# Design review: a nanobody against ribosyldihydronicotinamide dehydrogenase (quinone)

The starting design is a 124-residue nanobody modelled against a bacterial ribosyldihydronicotinamide dehydrogenase (quinone). None of these binders has been made or assayed; all structures and binding outcomes are computed.

Target sequence: MPAIMKGWFDRVYANGFAYGVGEHNDHHWGDRYGEGTLAGKRAMLVVTTGGWESHYAPRGINGPIDDLLFPIQHGMLFYPGFSVLPPLVLYRVQKPAQERFVGWCAALAQRLDRLAQDQPIAFRRQNGGEYVIPALTLREDLAEGERGFGVHVAR

Starting nanobody: QVQLVESGGGMVQPGGSLRLSCAASGFTFSKNGMSWVRRAPGKGPEWVSTISEGSGTTSYADSVKGRFTISRDNAKNTLYLQMNSLKPEDTALYYCTALVKNEYSPLGTYALYWGQGTQVTVSS

Predicted starting complex, target first:
Amino acid sequence: MPAIMKGWFDRVYANGFAYGVGEHNDHHWGDRYGEGTLAGKRAMLVVTTGGWESHYAPRGINGPIDDLLFPIQHGMLFYPGFSVLPPLVLYRVQKPAQERFVGWCAALAQRLDRLAQDQPIAFRRQNGGEYVIPALTLREDLAEGERGFGVHVAR
Amino acid sequence: QVQLVESGGGMVQPGGSLRLSCAASGFTFSKNGMSWVRRAPGKGPEWVSTISEGSGTTSYADSVKGRFTISRDNAKNTLYLQMNSLKPEDTALYYCTALVKNEYSPLGTYALYWGQGTQVTVSS
Repeated sequence: MPAIMKGWFDRVYANGFAYGVGEHNDHHWGDRYGEGTLAGKRAMLVVTTGGWESHYAPRGINGPIDDLLFPIQHGMLFYPGFSVLPPLVLYRVQKPAQERFVGWCAALAQRLDRLAQDQPIAFRRQNGGEYVIPALTLREDLAEGERGFGVHVAR
Repeated sequence: QVQLVESGGGMVQPGGSLRLSCAASGFTFSKNGMSWVRRAPGKGPEWVSTISEGSGTTSYADSVKGRFTISRDNAKNTLYLQMNSLKPEDTALYYCTALVKNEYSPLGTYALYWGQGTQVTVSS
């Protein structure tokens, strides 16, 4: 995460606003991950990188793009209540060829035109019955045999 | 992996016609919108035309309206650009582009893909 963006989140997300909201009991562990102050709002990442898409593939040297974005989308956006829309990633933006710029503008315009119809990433709600409370581990009968960040997205 | 391969470029005289093709692979073609972008010598890149995934919506830059027709054949995974009444200012390298949602990723990330381009030259 870029340092200035992390600094912004650290200063804006305060206790009683972005975290520390809601009751804690045997069926509810605070208003988090699908609930909270920002519930009802939608967010979408637009990400630029100088690297090639293959550098961020499942076996890419920079790590899978989904895993790199998960802490931001799930831990920072979904946590306080945002519905998170599928991100747009623009690869090879470092010193771009002029012809790519027009294509990126068209891609962004197309993505924005579809925002109202887009379905959010199906992150599992903390208090929706899919997590054991208070351990906050995914129930053993969900995503059996799978591990990693992807288990927290319903299929 | 996503691949886009343009073809059909060449030399024509003013007033002539060409049909460009873009063969697509590595994604579900029918579920994704497609575009043509061009770059003329000494000029910046220019969006040309876009067609929706359902082929229900097409749009064109003002400079090509009435002369160019975008179409797609979902059975052949191919995008087309029919270019009629060609002018010298249509001389450019033409690129096929696709905005593709990764259907196998939990996040469903959108990414933009390009072909290598095909040259169109309109000269007397």

Numbering is sequential along each chain and follows no antibody scheme. The binder's CDR3 supplies most of the interface. Its residues 105 to 109 lie around target D66, its Y110 pairs backbone to backbone with target P87 and V89, and its Y113 reaches target E53. Binder L112 and several framework residues rest along the target helix that runs from Q98 to R114.

Each step applies its swaps to the incumbent, the best design so far, and only a predicted improvement is carried forward.

## Step 1: P106Y/Y110Q

Binder P106 rests against target G150 and V153, while binder Y110 adds contacts with target P86, L88 and R111 to its backbone pairing. Of the two, the incumbent and the P106Y/Y110Q variant, the better predicted binder is by far the variant, which becomes the incumbent.

The new tyrosine lies against target D66, F70, F149 and G150 and hydrogen-bonds to D66 and D67. The glutamine keeps only the backbone pairing. A better-filled site at 106 is a plausible source of the gain, though the swaps are not tested separately.

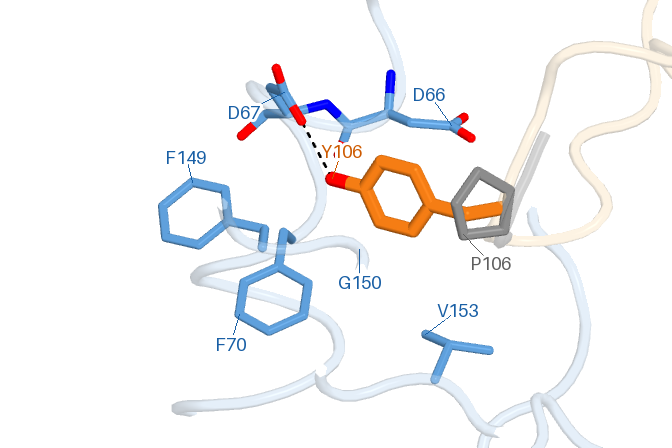
P106Y beside target D66, D67, F70, F149 and G150, with the old side chain in gray, the new one in orange and target residues in blue. Each close-up shows one of several predicted models, with close polar atoms joined by dashes; the text goes by what most predictions agree on, which may be fewer bonds.

## Step 2: L112D

Binder L112 covers G103, W104 and A107 on the target helix. Put simply, L112D is predicted to make this binder stick less tightly.

The aspartate forms a salt bridge with target R100 but gives up the leucine's contacts. The ion pair probably cannot repay the cost of putting a charge beside a nonpolar patch.

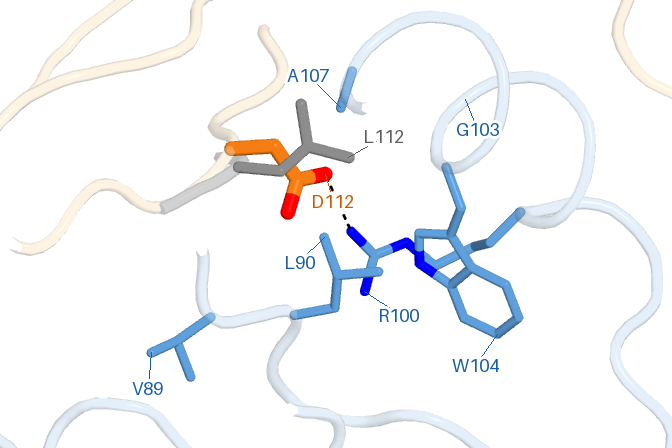
L112D with target R100, G103, W104 and A107.

## Step 3: E53W/L99F

Binder E53 forms a salt bridge with target R114, and binder L99 touches target Q110 and R111. The status of E53W/L99F is diminished predicted affinity versus the incumbent.

The tryptophan finds no lasting partner, while the phenylalanine reaches target L88, A107 and R111. The lost salt bridge may outweigh the new packing, but either swap could be responsible.

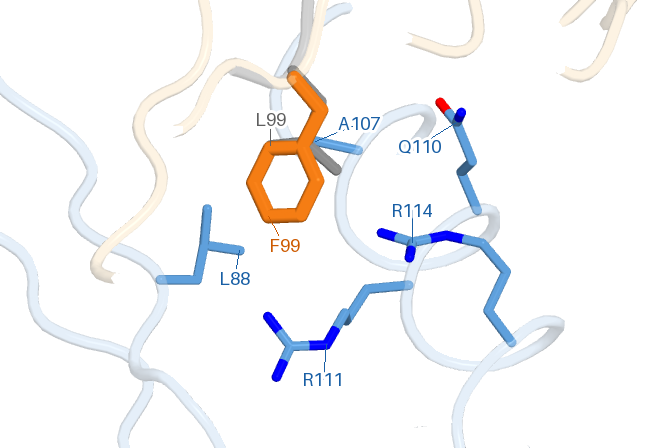
L99F with target L88, A107, Q110 and R111.

## Step 4: Q110P

Binder Q110 holds target P87 and V89 through main-chain hydrogen bonds. The computed binding outcome for Q110P, compared with the incumbent, is a large loss.

The pairing disappears, and the proline only grazes target P87. Proline has no amide hydrogen to donate and restricts the backbone's shape, which likely rules out this strand-like association.

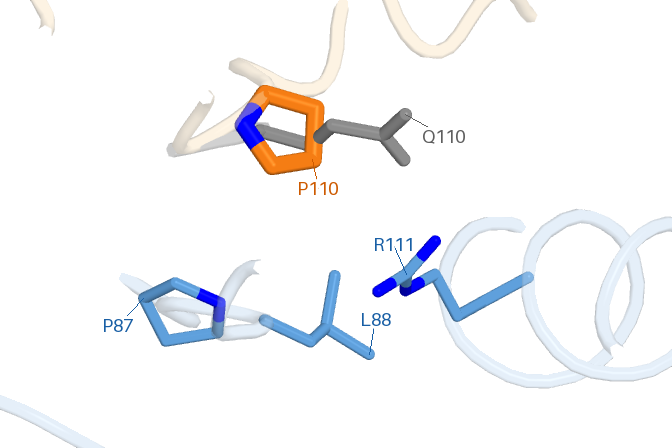
Q110P with target P87, L88 and R111.

## Step 5: T50V/L107I

Binder T50 touches target Q110. Binder L107 sits among target D66, P87, I121 and F123, with a backbone hydrogen bond to D66. Assessed for binding, the T50V/L107I variant is expected to hold the target less strongly than the incumbent.

The valine retains the threonine's contact, but the isoleucine loses target F123 and the hydrogen bond. Branching close to the backbone may fit this hollow poorly, although T50V could share the blame.

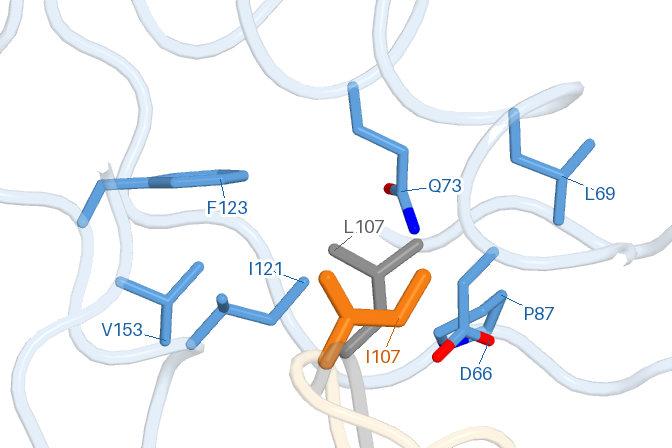
L107I with target D66, P87, I121 and F123.

## Step 6: Y106I

Binder Y106 combines packing against target F70, F149 and G150 with hydrogen bonds to D66 and D67. The modelled Y106I complex holds together less tightly than the incumbent's.

Isoleucine keeps the backbone bond to target D66 and touches G150 and R155, but no longer engages D67, F70 or F149. This lone swap suggests that the site rewards tyrosine's combination of an aromatic ring and a polar tip.

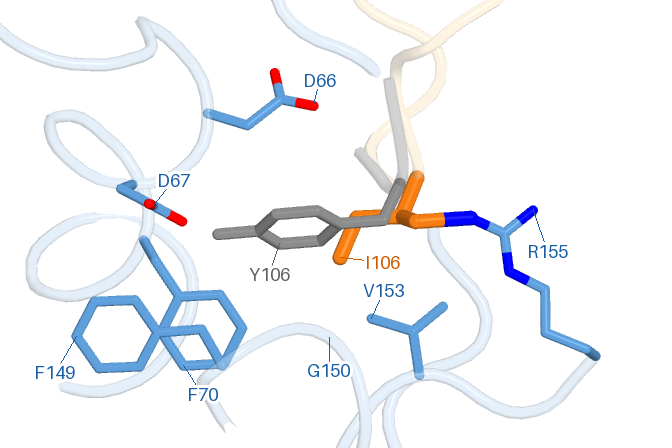
Y106I with target D66, D67, F70, F149, G150 and R155.

## Step 7: T50N/S105N

Binder T50 leans on target Q110, and binder S105 hydrogen-bonds to target D66. Between the incumbent and the T50N/S105N variant, neither is clearly the better predicted binder, so the incumbent stays.

Binder N50 scarcely reaches its partner, and N105 touches target D66 without the hydrogen bond. Binder L107 gains contact with target L69 and F70, so small losses and gains may cancel.

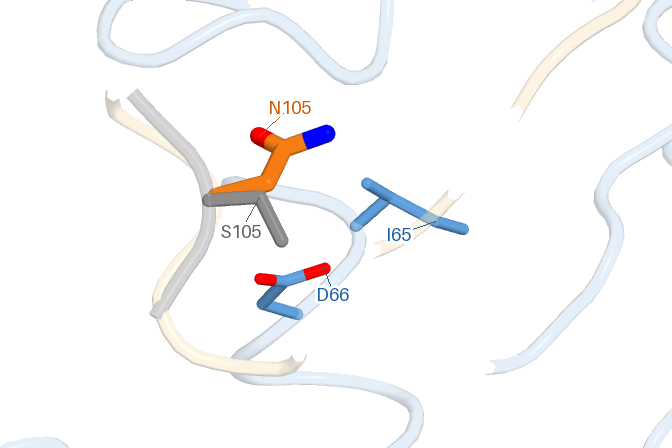
S105N with target I65 and D66.

## Step 8: L112Y

Binder L112 lies over target G103, W104 and A107. In short, L112Y is predicted to leave the binder sticking about as before, and it is not kept.

The tyrosine still covers target G103 and A107, though not W104. Taken with the aspartate result, this suggests that nonpolar cover of the helix matters more than exact shape.

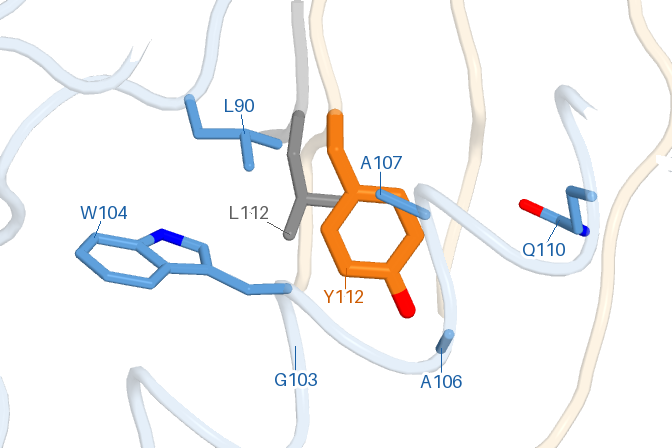
L112Y with target G103, W104 and A107.

## Step 9: Y104S/T109V

Binder Y104 touches target P58. Binder T109 hydrogen-bonds to target D66 and rests on P87 and V89. For Y104S/T109V, predicted affinity is improved over the incumbent, and both swaps are carried forward.

The serine only brushes target D66. The valine keeps target P87 and V89 without the hydrogen bond, while binder L107 gains target L69 and loses its own backbone bond to D66. A methyl in place of a hydroxyl may suit the nonpolar neighbors at 109, or a smaller residue at 104 may let the loop settle.

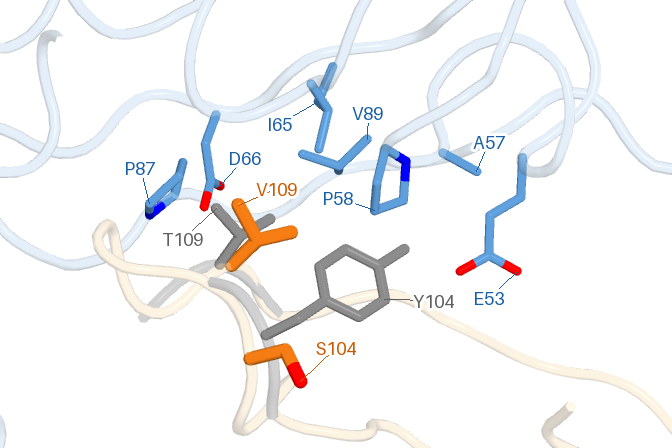
Y104S/T109V with target P58, D66, P87 and V89.

## Step 10: Y106R/Q110G

Binder Y106 occupies the site lined by target D66, D67, F70 and F149. Binder Q110 pairs with target P87 and V89 and now also touches R111. Against the incumbent, the predicted binding outcome for Y106R/Q110G is a heavy loss.

The nanobody adopts a different pose, with the arginine skimming target T48, T49, G50 and Y56 and the glycine pairing with target V46. Removing the ring while loosening the paired backbone probably destabilizes the earlier arrangement.

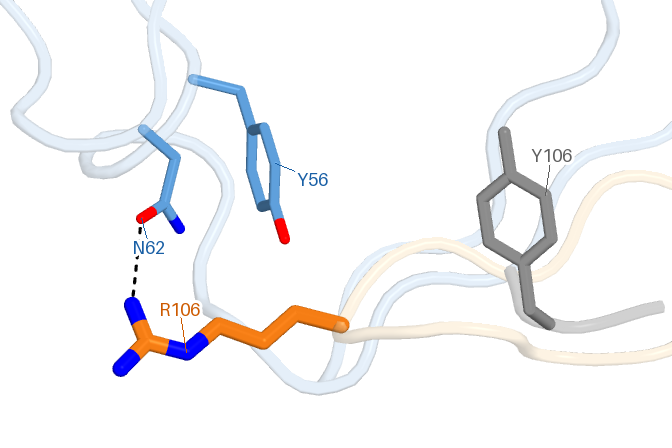
Y106R near target Y56 and N62, with the old binder superimposed on the new pose.

## Step 11: K31N/V109I

Binder K31, in CDR1, has no persistent target contact, and binder V109 sits on target P87 and V89. The K31N/V109I variant is computed to bind about as strongly as the incumbent, which remains in place.

Position 31 stays out of contact, while the isoleucine additionally reaches target I65 and D66. There appears to be room for a larger aliphatic group, with no evident reward.

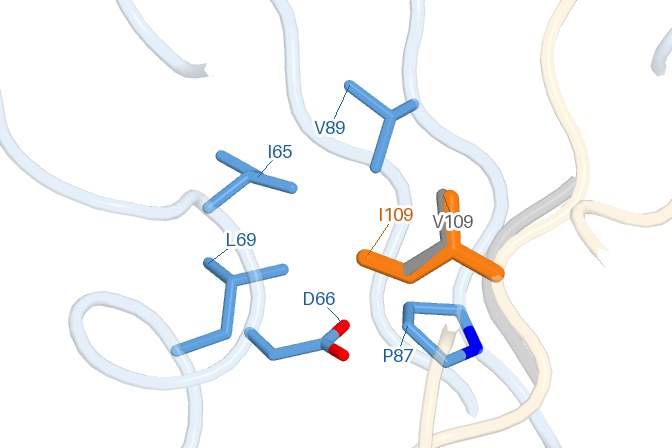
V109I with target I65, D66, P87 and V89.

## Step 12: Y106R/Q110A

These swaps replace the binder's tyrosine beside target F70 and F149 and its glutamine opposite target P87 and V89. The Y106R/Q110A complex is predicted to be far weaker than the incumbent's.

The variant cannot be placed reliably, so there are no new contacts to interpret. Y106R is common to this step and step 10, which casts suspicion on the arginine, but position 110 changes both times.

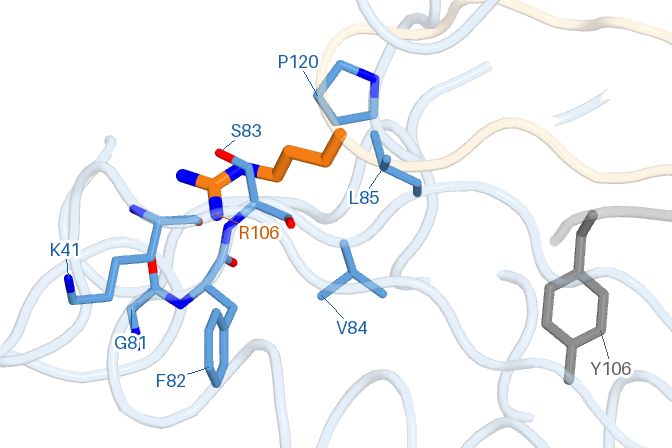
Y106R with the variant overlaid on the earlier design's pose, showing target K41, F82, V84 and P120.

## Step 13: A111T

Binder A111 touches target Y91. Of the incumbent and the A111T variant, the better binder in the prediction is the variant, and it takes over.

Threonine contacts the same residue. In the binder's framework, R39 trades its salt bridge with target E99 for contacts with Q98 and V102, and binder P45 exchanges target Q98 for F101. A β-branched residue may steady the extended backbone next to 110, but the contacts do not clearly explain the gain.

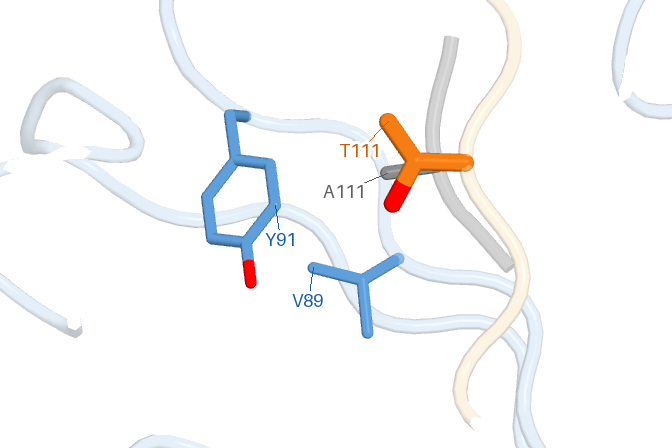
A111T with target V89 and Y91.

## Step 14: Y113F

Binder Y113 lies against target E53 and hydrogen-bonds to it. The status of Y113F is sharply diminished predicted affinity versus the incumbent.

The ring keeps its contact, but the hydrogen bond is gone and the framework contacts partly revert. Since only the hydroxyl is removed, its bond to the target carboxylate is likely an important anchor.

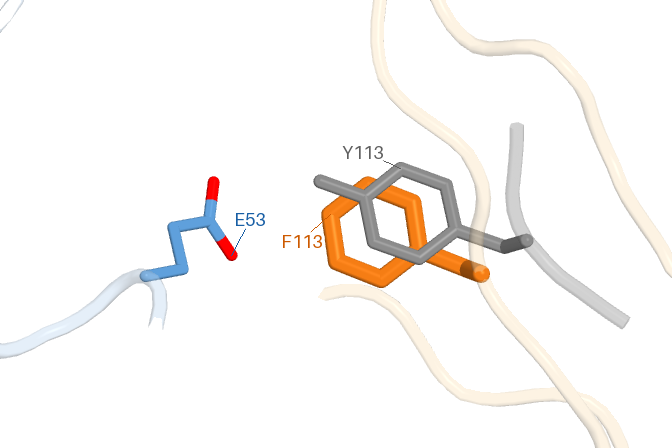
Y113F with target E53.

## Step 15: T97S

In the incumbent, binder T97 hydrogen-bonds to target Q110. With that design as the reference, the modelled binding outcome for T97S is a large loss.

Serine retains a hydroxyl yet makes no stable contact, and binder W114 loses a backbone bond to target K95. Threonine's methyl probably orients the hydroxyl and supports the base of CDR3.

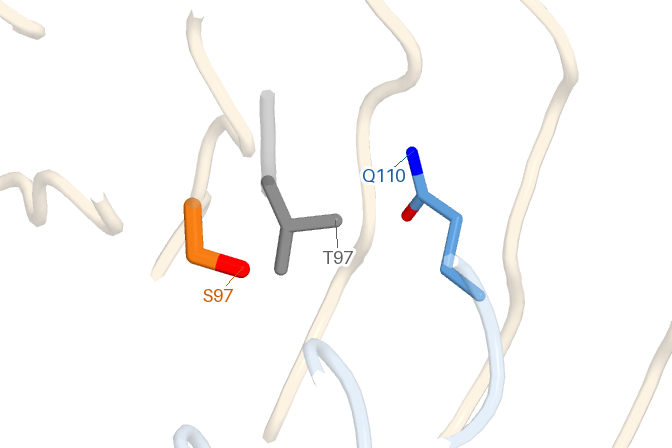
T97S with target Q110.

## Step 16: Y106N/Q110K

Binder Y106 engages target D66, D67, F70, F149 and G150, while binder Q110 pairs with target P87 and V89 and touches R111. The Y106N/Q110K variant is expected to bind far less strongly than the incumbent.

The pose shifts, and the asparagine keeps only the backbone bond to target D66. The lysine preserves the pairing and forms a salt bridge with target D118, but lies near the positive R111. Both the missing ring and charge repulsion may contribute.

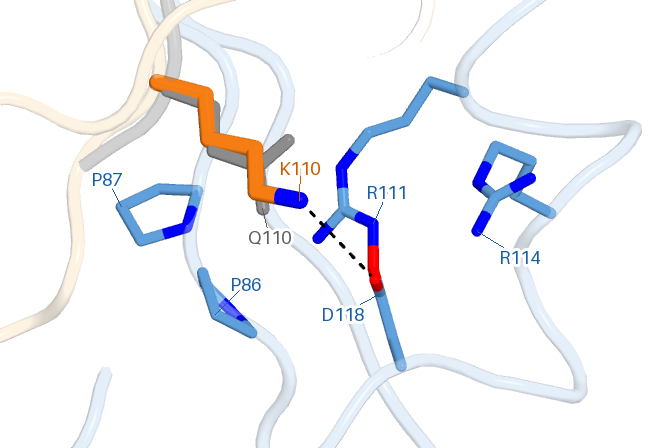
Q110K with target P87, R111 and D118.

## The resulting design

The best design overall comes from step 13 and carries Y104S/P106Y/T109V/Y110Q/A111T. It is predicted to bind far better than the start, with a confidently modelled interface.

Final nanobody: QVQLVESGGGMVQPGGSLRLSCAASGFTFSKNGMSWVRRAPGKGPEWVSTISEGSGTTSYADSVKGRFTISRDNAKNTLYLQMNSLKPEDTALYYCTALVKNESSYLGVQTLYWGQGTQVTVSS

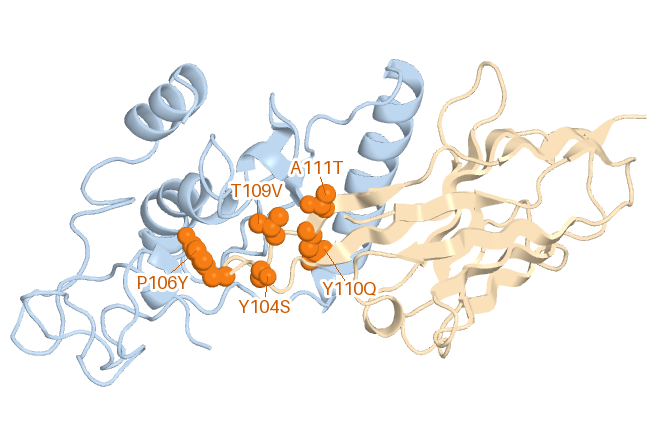
The whole final complex, with the target in pale blue, the binder in pale orange and side chains that differ from the start as orange spheres.

## What this target wants

The predictions favor an interface carried by CDR3, with framework support along the target helix. At binder 106 they favor tyrosine, which meets both the aromatic F70 and F149 and the acidic D66 and D67 of the target. Binder 110 needs a backbone able to pair with target P87 and V89. Binder Y113 and T97 supply well-placed hydroxyls for target E53 and Q110 respectively, and even conservative swaps there carry a large predicted cost.

Around these anchors, the favored binder has leucine at 107, an aliphatic residue at 109 and serine at 104, though that evidence comes from paired swaps. Threonine is preferred to alanine at 111, and either leucine or tyrosine serves at 112.

The predictions argue against proline at binder 110, aspartate at 112 and isoleucine at 106. Paired swaps also counsel caution over arginine or asparagine at 106, glycine, alanine or lysine at 110, and giving up the salt bridge between binder E53 and target R114.